The target is the PolC-type DNA polymerase III of Staphylococcus.

Target sequence: MIQDAFVALDFETANGKRTSICSVGMVKVIDSQITETFHTLVNPQDYFSQQNIKIHGIQPEDVENAPTFDYVFPYMMQFIADLPVVAHNAALI

Starting minibinder: QLRIANAAVVFAPDGWYELFVPPPAADDDDDDEDARRYVGQTVELKNKRTGRWERFRIEDADRIGGIYLFLIRKL

Co-folded model of the target and the binder:
Amino acid sequence: MIQDAFVALDFETANGKRTSICSVGMVKVIDSQITETFHTLVNPQDYFSQQNIKIHGIQPEDVENAPTFDYVFPYMMQFIADLPVVAHNAALI
Amino acid sequence: QLRIANAAVVFAPDGWYELFVPPPAADDDDDDEDARRYVGQTVELKNKRTGRWERFRIEDADRIGGIYLFLIRKL
């Protein structure tokens, strides 16, 4: 029997730019059960605003030695594979 | 016109879609002249739930290294 499966995705950003990703979290759900997780910090190569730090607690020194998004992206795609991706309060495509 | 069957799509809080696209060809987008040249173009994404292609307009575009980030809106 084929099971319903999807990946839930959540980013944190260092500042107001959409490109300033500093954290990637993903959860793979199959038949309403979490089966795999993926978490990594990301070096955004950009500044951190105090407002964003207050929200998520990630500081510049936490990501100083973290991989950049270019390095992380292929591993994200491998984790997602061909599954639909759901984000916070989002409809799937 | 772009047609993408396999992409990571994330909804923004305001009901827009964010699309992450791997680079199609390592070309000479030499200096970031840039991702914004795609703004205004139509992209089609396959809705995995229905199997149907749906049309979106690219409303904003950025790059994170070699990865394109598009803000898209359904037409």

Every structure and binding outcome here is predicted by computation, and none is measured.

What does D60→E, in the binder's fifth strand, do?

Result: Predicted affinity is about the same, so the starting design remains the incumbent. Either acid forms a salt bridge with target R18, and the extra reach seems to add nothing.

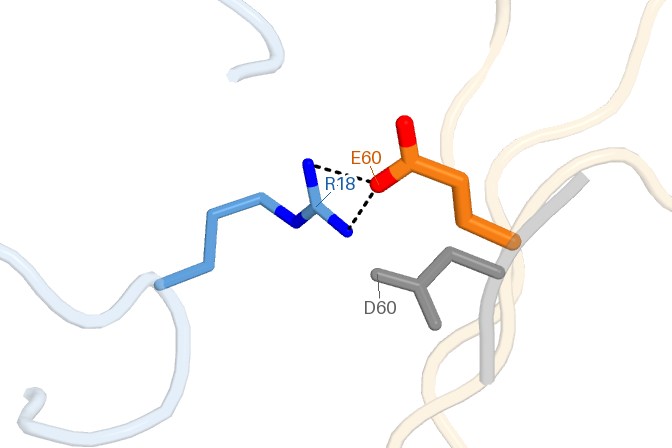
D60→E beside target R18, with the old side chain gray, the new one orange and the target blue. Here and below, any dashes link polar atoms that lie close in one sampled model; the text follows the consensus of the predictions, so the two can differ.

How does I64→Q, on the same strand, fare?

Result: This candidate is a far poorer predicted binder. Isoleucine rests against target T19 and F69, whereas with glutamine the binder cannot be placed reliably. The position probably needs a nonpolar side chain.

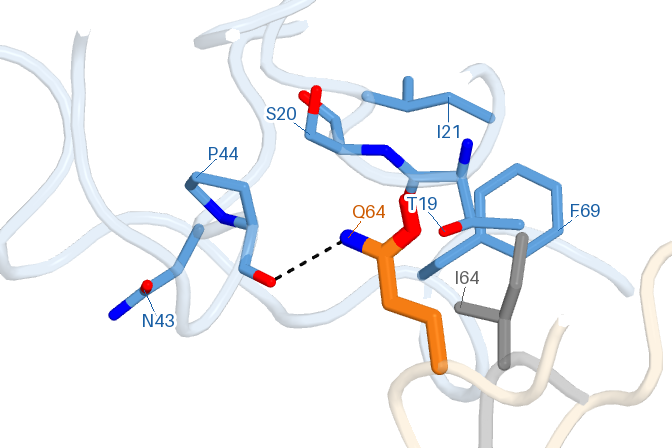
I64→Q with target T19, I21 and F69.

What if a binder loop takes K48→R?

Result: The predicted effect is neutral. Lysine hydrogen-bonds to the backbone of target D82 and L83 and touches P84. Arginine, in a shifted pose, simply lies against D82, so those bonds appear dispensable.

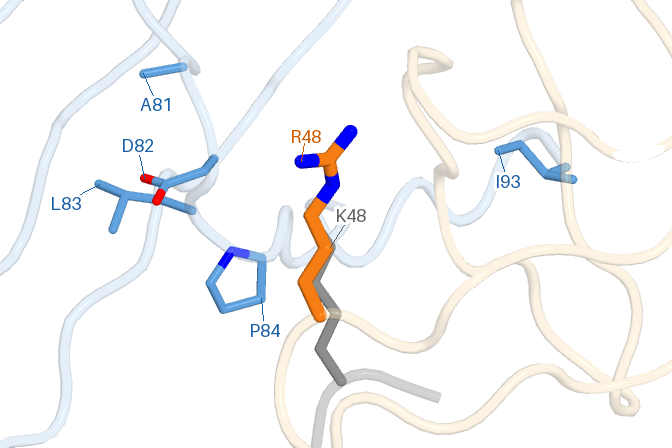
K48→R with target D82, L83 and P84.

What follows from A8→I in the second strand?

Result: Predicted affinity increases, and this candidate becomes the incumbent. Alanine scarcely reaches target M77 and I80, but isoleucine engages both, along with F73 and M76, plausibly filling a hydrophobic patch. As the pose shifts, binder V10 meets target V85, and binder F11 pairs its backbone with V85 and touches V86. Binder F20 and L71 lose target I21 and R18, respectively.

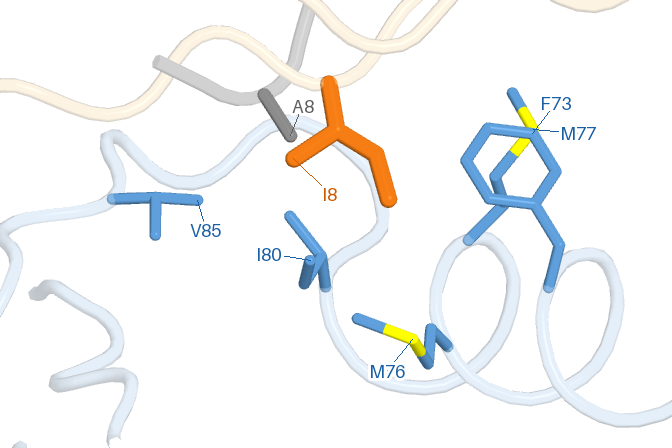
A8→I with target F73, M76, M77, I80 and V85.

How is I67→F, in the sixth strand, received?

Result: It is disfavored by the calculation. The ring keeps isoleucine's contacts with target F69 and F73 and adds D70. Touching more need not mean fitting better, and the ring may be too bulky here.

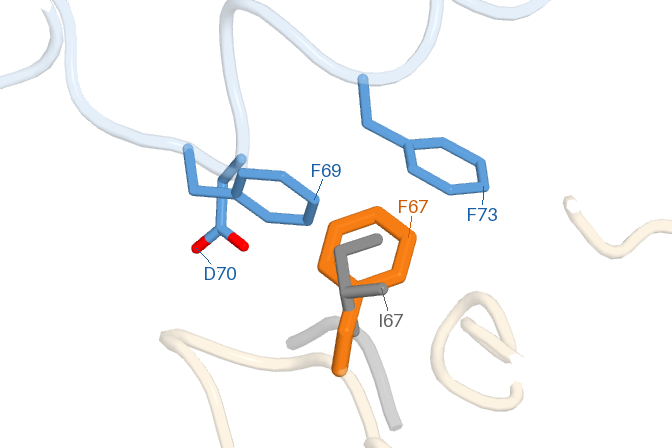
I67→F with target F69, D70 and F73.

Back in the loop, what does K48→Q do?

Result: Predicted binding hardly moves. The incumbent's lysine forms a salt bridge with target D82, while glutamine only grazes D82 and P84. Binder E18 gains target L92 and binder F11 loses target V86. The bridge seems to count for little.

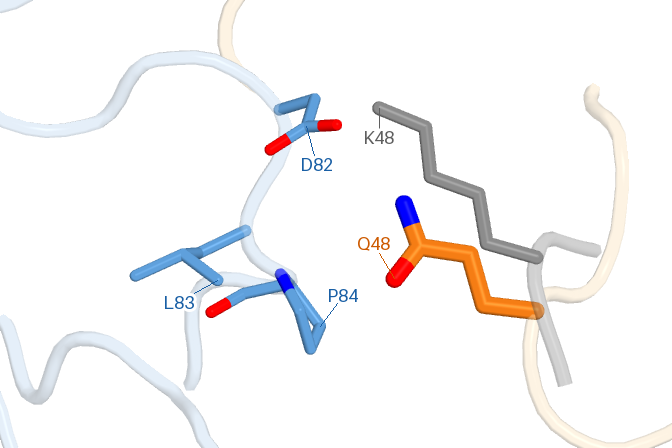
K48→Q with target D82, L83 and P84, the old binder overlaid on the new pose.

What happens when I67→E puts an acid in the sixth strand?

Result: Predicted affinity decreases sharply. Where isoleucine sits against target F69 and F73, glutamate yields no dependable model of the complex. Burying a charge against those rings is likely costly.

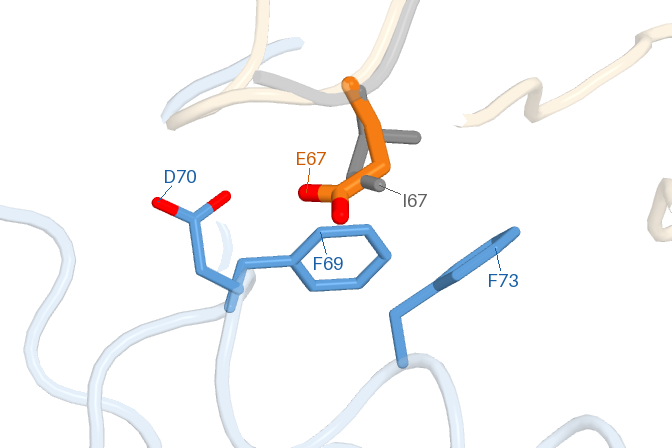
I67→E with target F69, D70 and F73.

And when F11→E puts an acid in the binder's second strand?

Result: This candidate is a far better predicted binder and takes over as incumbent. Both residues make backbone hydrogen bonds with target V85 and A87 and touch V86, so local contacts do not explain the gain. Elsewhere, binder W16, F20 and D62 gain packing against target I93, L92 and R18, respectively, which may contribute.

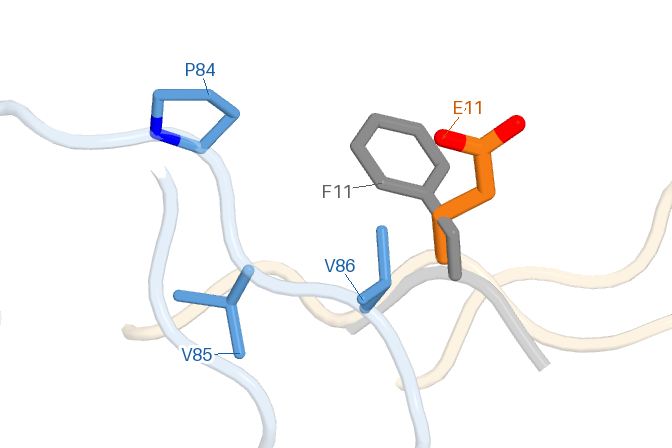
F11→E with target P84, V85 and V86.

Does lengthening a fifth-strand acid, D62→E, matter?

Result: The predicted effect is negative. Glutamate keeps the salt bridge to target R18 and the contact with T19 but no longer packs against R18, and binder W16 loses target I93. The shorter acid probably fits more snugly.

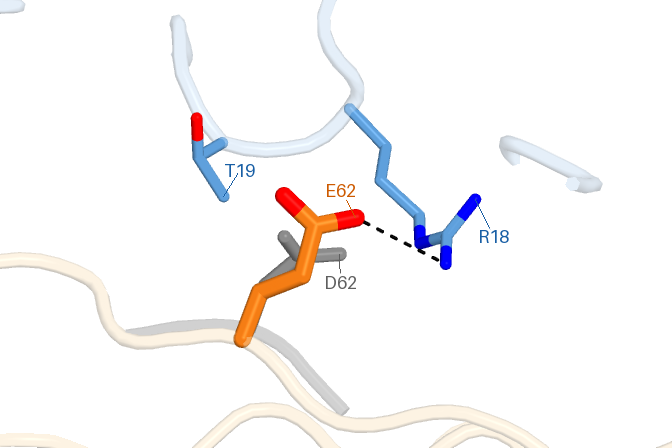
D62→E with target R18 and T19.

What comes of L69→K in the binder's sixth strand?

Result: The change is predicted to impair binding. Leucine lies along target R18, while lysine only brushes target L92. R18 also loses its salt bridge with binder D60 and its packing with D62, and binder F20 loses L92. A positive charge beside the arginine may unsettle this cluster.

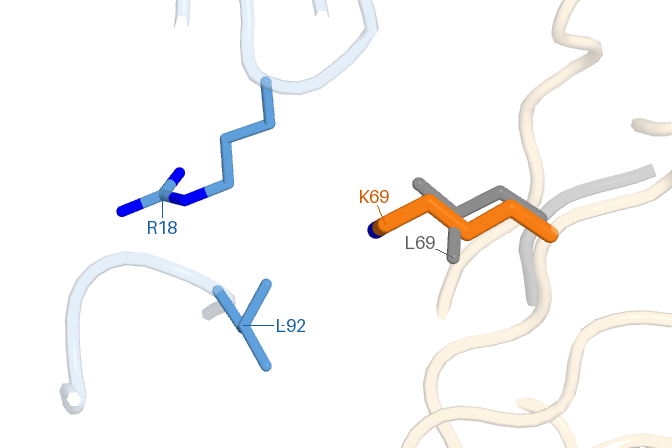
L69→K with target R18 and L92.

What about A7→L, in the loop before the second strand?

Result: The calculation strongly disfavors it. Alanine just reaches target M77, while leucine finds no lasting partner. Binder V10 loses target V86, and binder F20 loses target L92. Perhaps the added bulk disturbs how the neighboring strand sits.

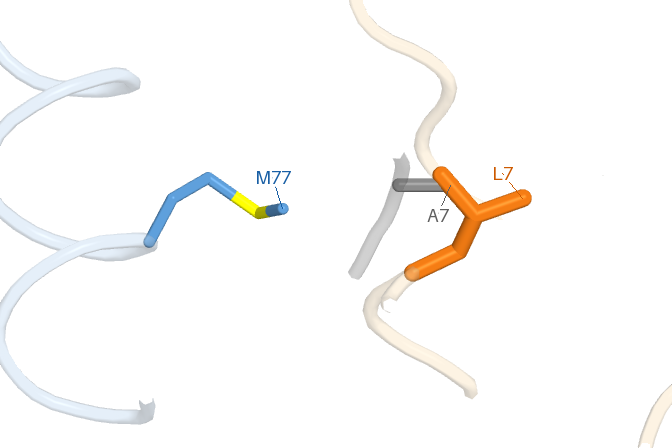
A7→L with target M77.

Does adding a hydroxyl in the third strand, F20→Y, make a difference?

Result: Predicted affinity is essentially unchanged, and phenylalanine stays. Tyrosine holds on to target F11, F69 and F73 but gives up L92. Keeping the aromatic cluster seems sufficient in this candidate.

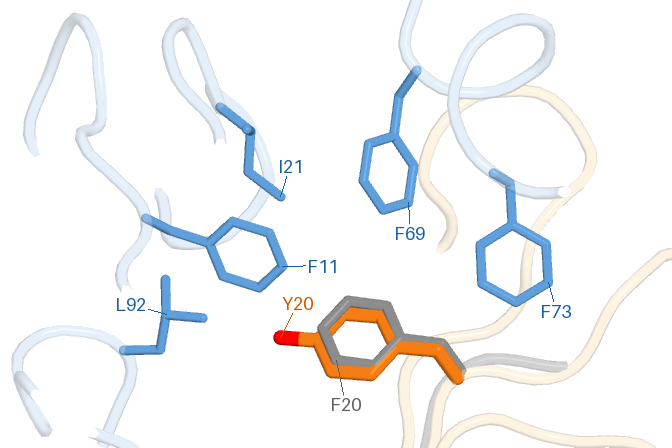
F20→Y with target F11, F69, F73 and L92.

How does E11→L, in the second strand, compare with the incumbent?

Result: It is a poorer predicted binder. The backbone bonds to target V85 and A87 and the V86 contact persist, but binder W16 and L71 lose target I93, and binder F20 loses target L92. Since both leucine and phenylalanine trail glutamate, a polar side chain here may help indirectly, through the way the binder settles.

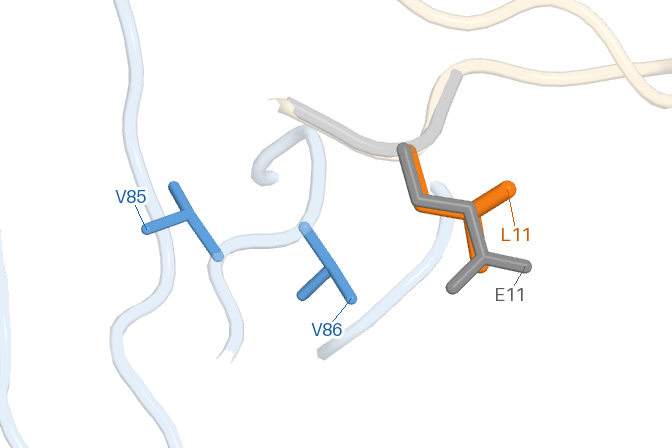
E11→L with target V85 and V86.

Along that strand, what does I8→P bring?

Result: The predicted effect is strongly negative. Proline still touches target F73, M77 and I80 but misses M76. Binder V10 loses target V85, V86 and A87, although binder F20 gains target I21. Proline lacks a backbone NH and restricts the chain, so it probably distorts the strand.

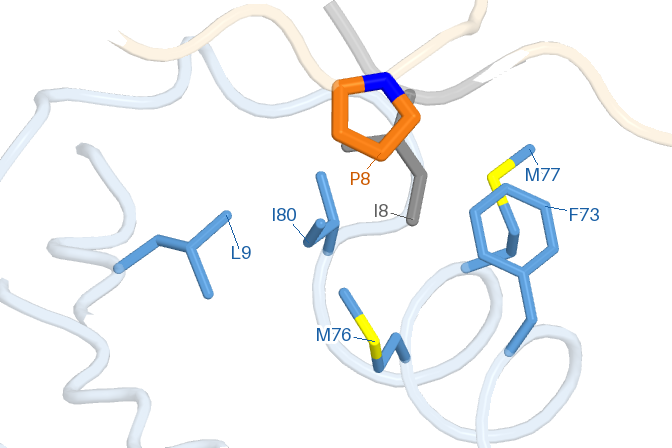
I8→P with target F73, M76, M77 and I80.

What does an aromatic loop residue, K48→Y, do?

Result: The calculation shows no real preference, so lysine remains. Contact moves from target D82 to P84, and binder P13 picks up target N89. This position appears to tolerate quite different side chains.

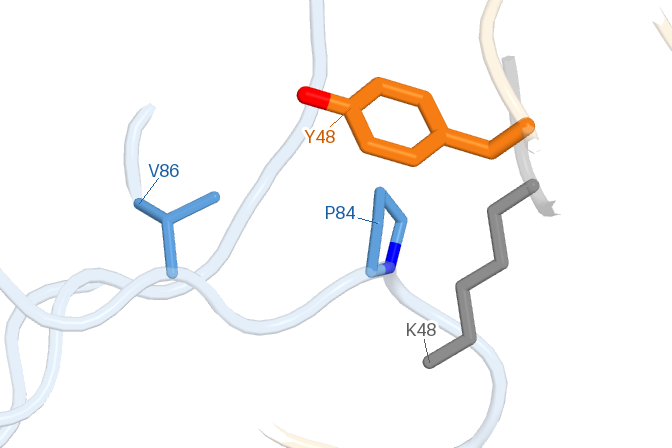
K48→Y with target P84 and V86, the old binder overlaid on the new pose.

Where does E18→V, in the binder's third strand, lead?

Result: It is predicted to improve binding and joins the incumbent. Glutamate touches target L92 and I93, valine touches only L92, and binder I64 gains target I21. A compact, strand-favoring hydrophobic residue plausibly suits this nonpolar surface better than an acid.

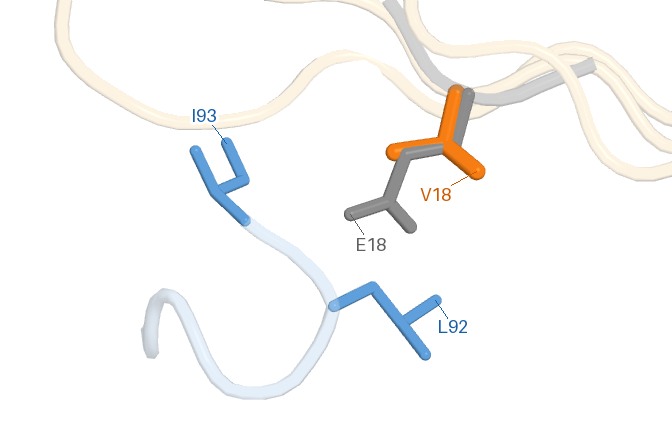
E18→V with target L92 and I93.

With that valine nearby, how does F20→Y fare?

Result: Predicted affinity decreases. Phenylalanine nestles among target F11, F69, F73 and L92, but tyrosine now holds no consistent contact. Binder V18 loses L92, and binder D62 stops packing against target R18. The same change was neutral earlier, so tolerance of the hydroxyl apparently depends on its neighbors.

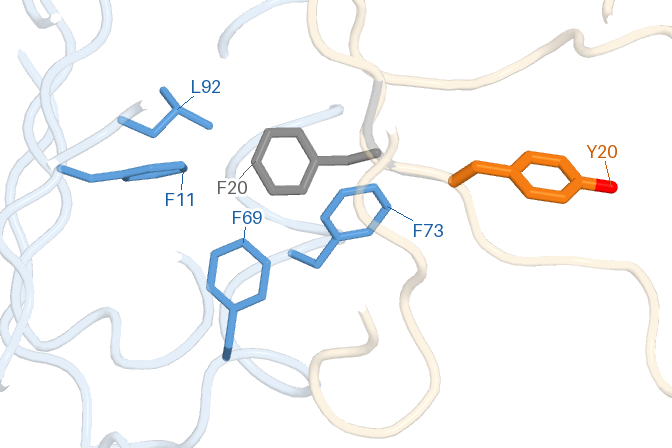
F20→Y with target F11, F69, F73 and L92.

What is the effect of I64→K in the fifth strand?

Result: The change is disfavored by the calculation. Lysine keeps target T19 but trades I21 and F69 for contact with Q45, a hydrogen bond to its backbone and a salt bridge with D46. Nearby packing rearranges, and binder G66 loses its backbone bond to target D70. The new polar links apparently do not repay the lost hydrophobic contact.

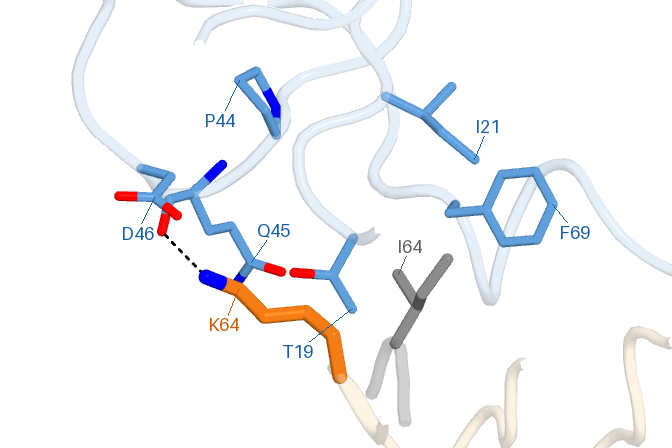
I64→K with target T19, I21, Q45, D46 and F69.

The best design overall carries A8→I/F11→E/E18→V and is a far better predicted binder than the start, with a confidently modelled interface.

Final sequence: QLRIANAIVVEAPDGWYVLFVPPPAADDDDDDEDARRYVGQTVELKNKRTGRWERFRIEDADRIGGIYLFLIRKL

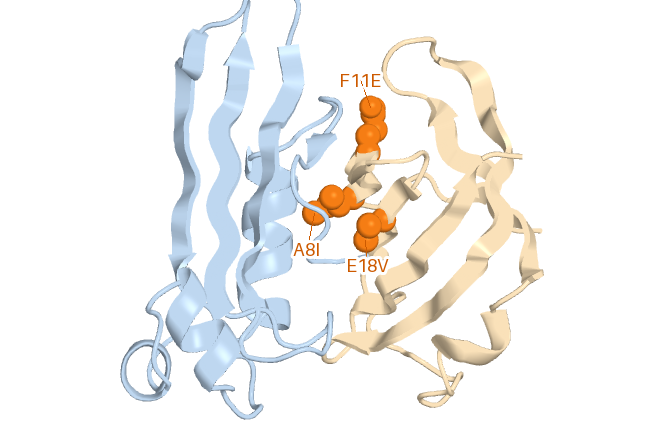
The final complex, with the target pale blue, the binder pale orange and the side chains of A8→I/F11→E/E18→V as orange spheres.

So what does this target want from a binder? The predictions favor a hydrophobic face, with binder I8 against target F73, M76, M77 and I80, binder F20 among the target's aromatic rings, and binder V18 on target L92. Binder I64 and I67 supply branched aliphatic side chains around target F69. Beside this face, the binder's second strand pairs through its backbone with target V85 and A87, and glutamate is the best residue tried at binder position 11. Target R18 is held by the binder acids D60 and D62, with aspartate preferred at 62, and by the nonpolar binder L69.

Binder position 48 is permissive, and position 60 accepts either acid. The predictions disfavor polar or charged replacements at binder positions 64, 67 and 69, extra bulk at 7 or 67, proline at 8, and tyrosine at 20 once V18 is present.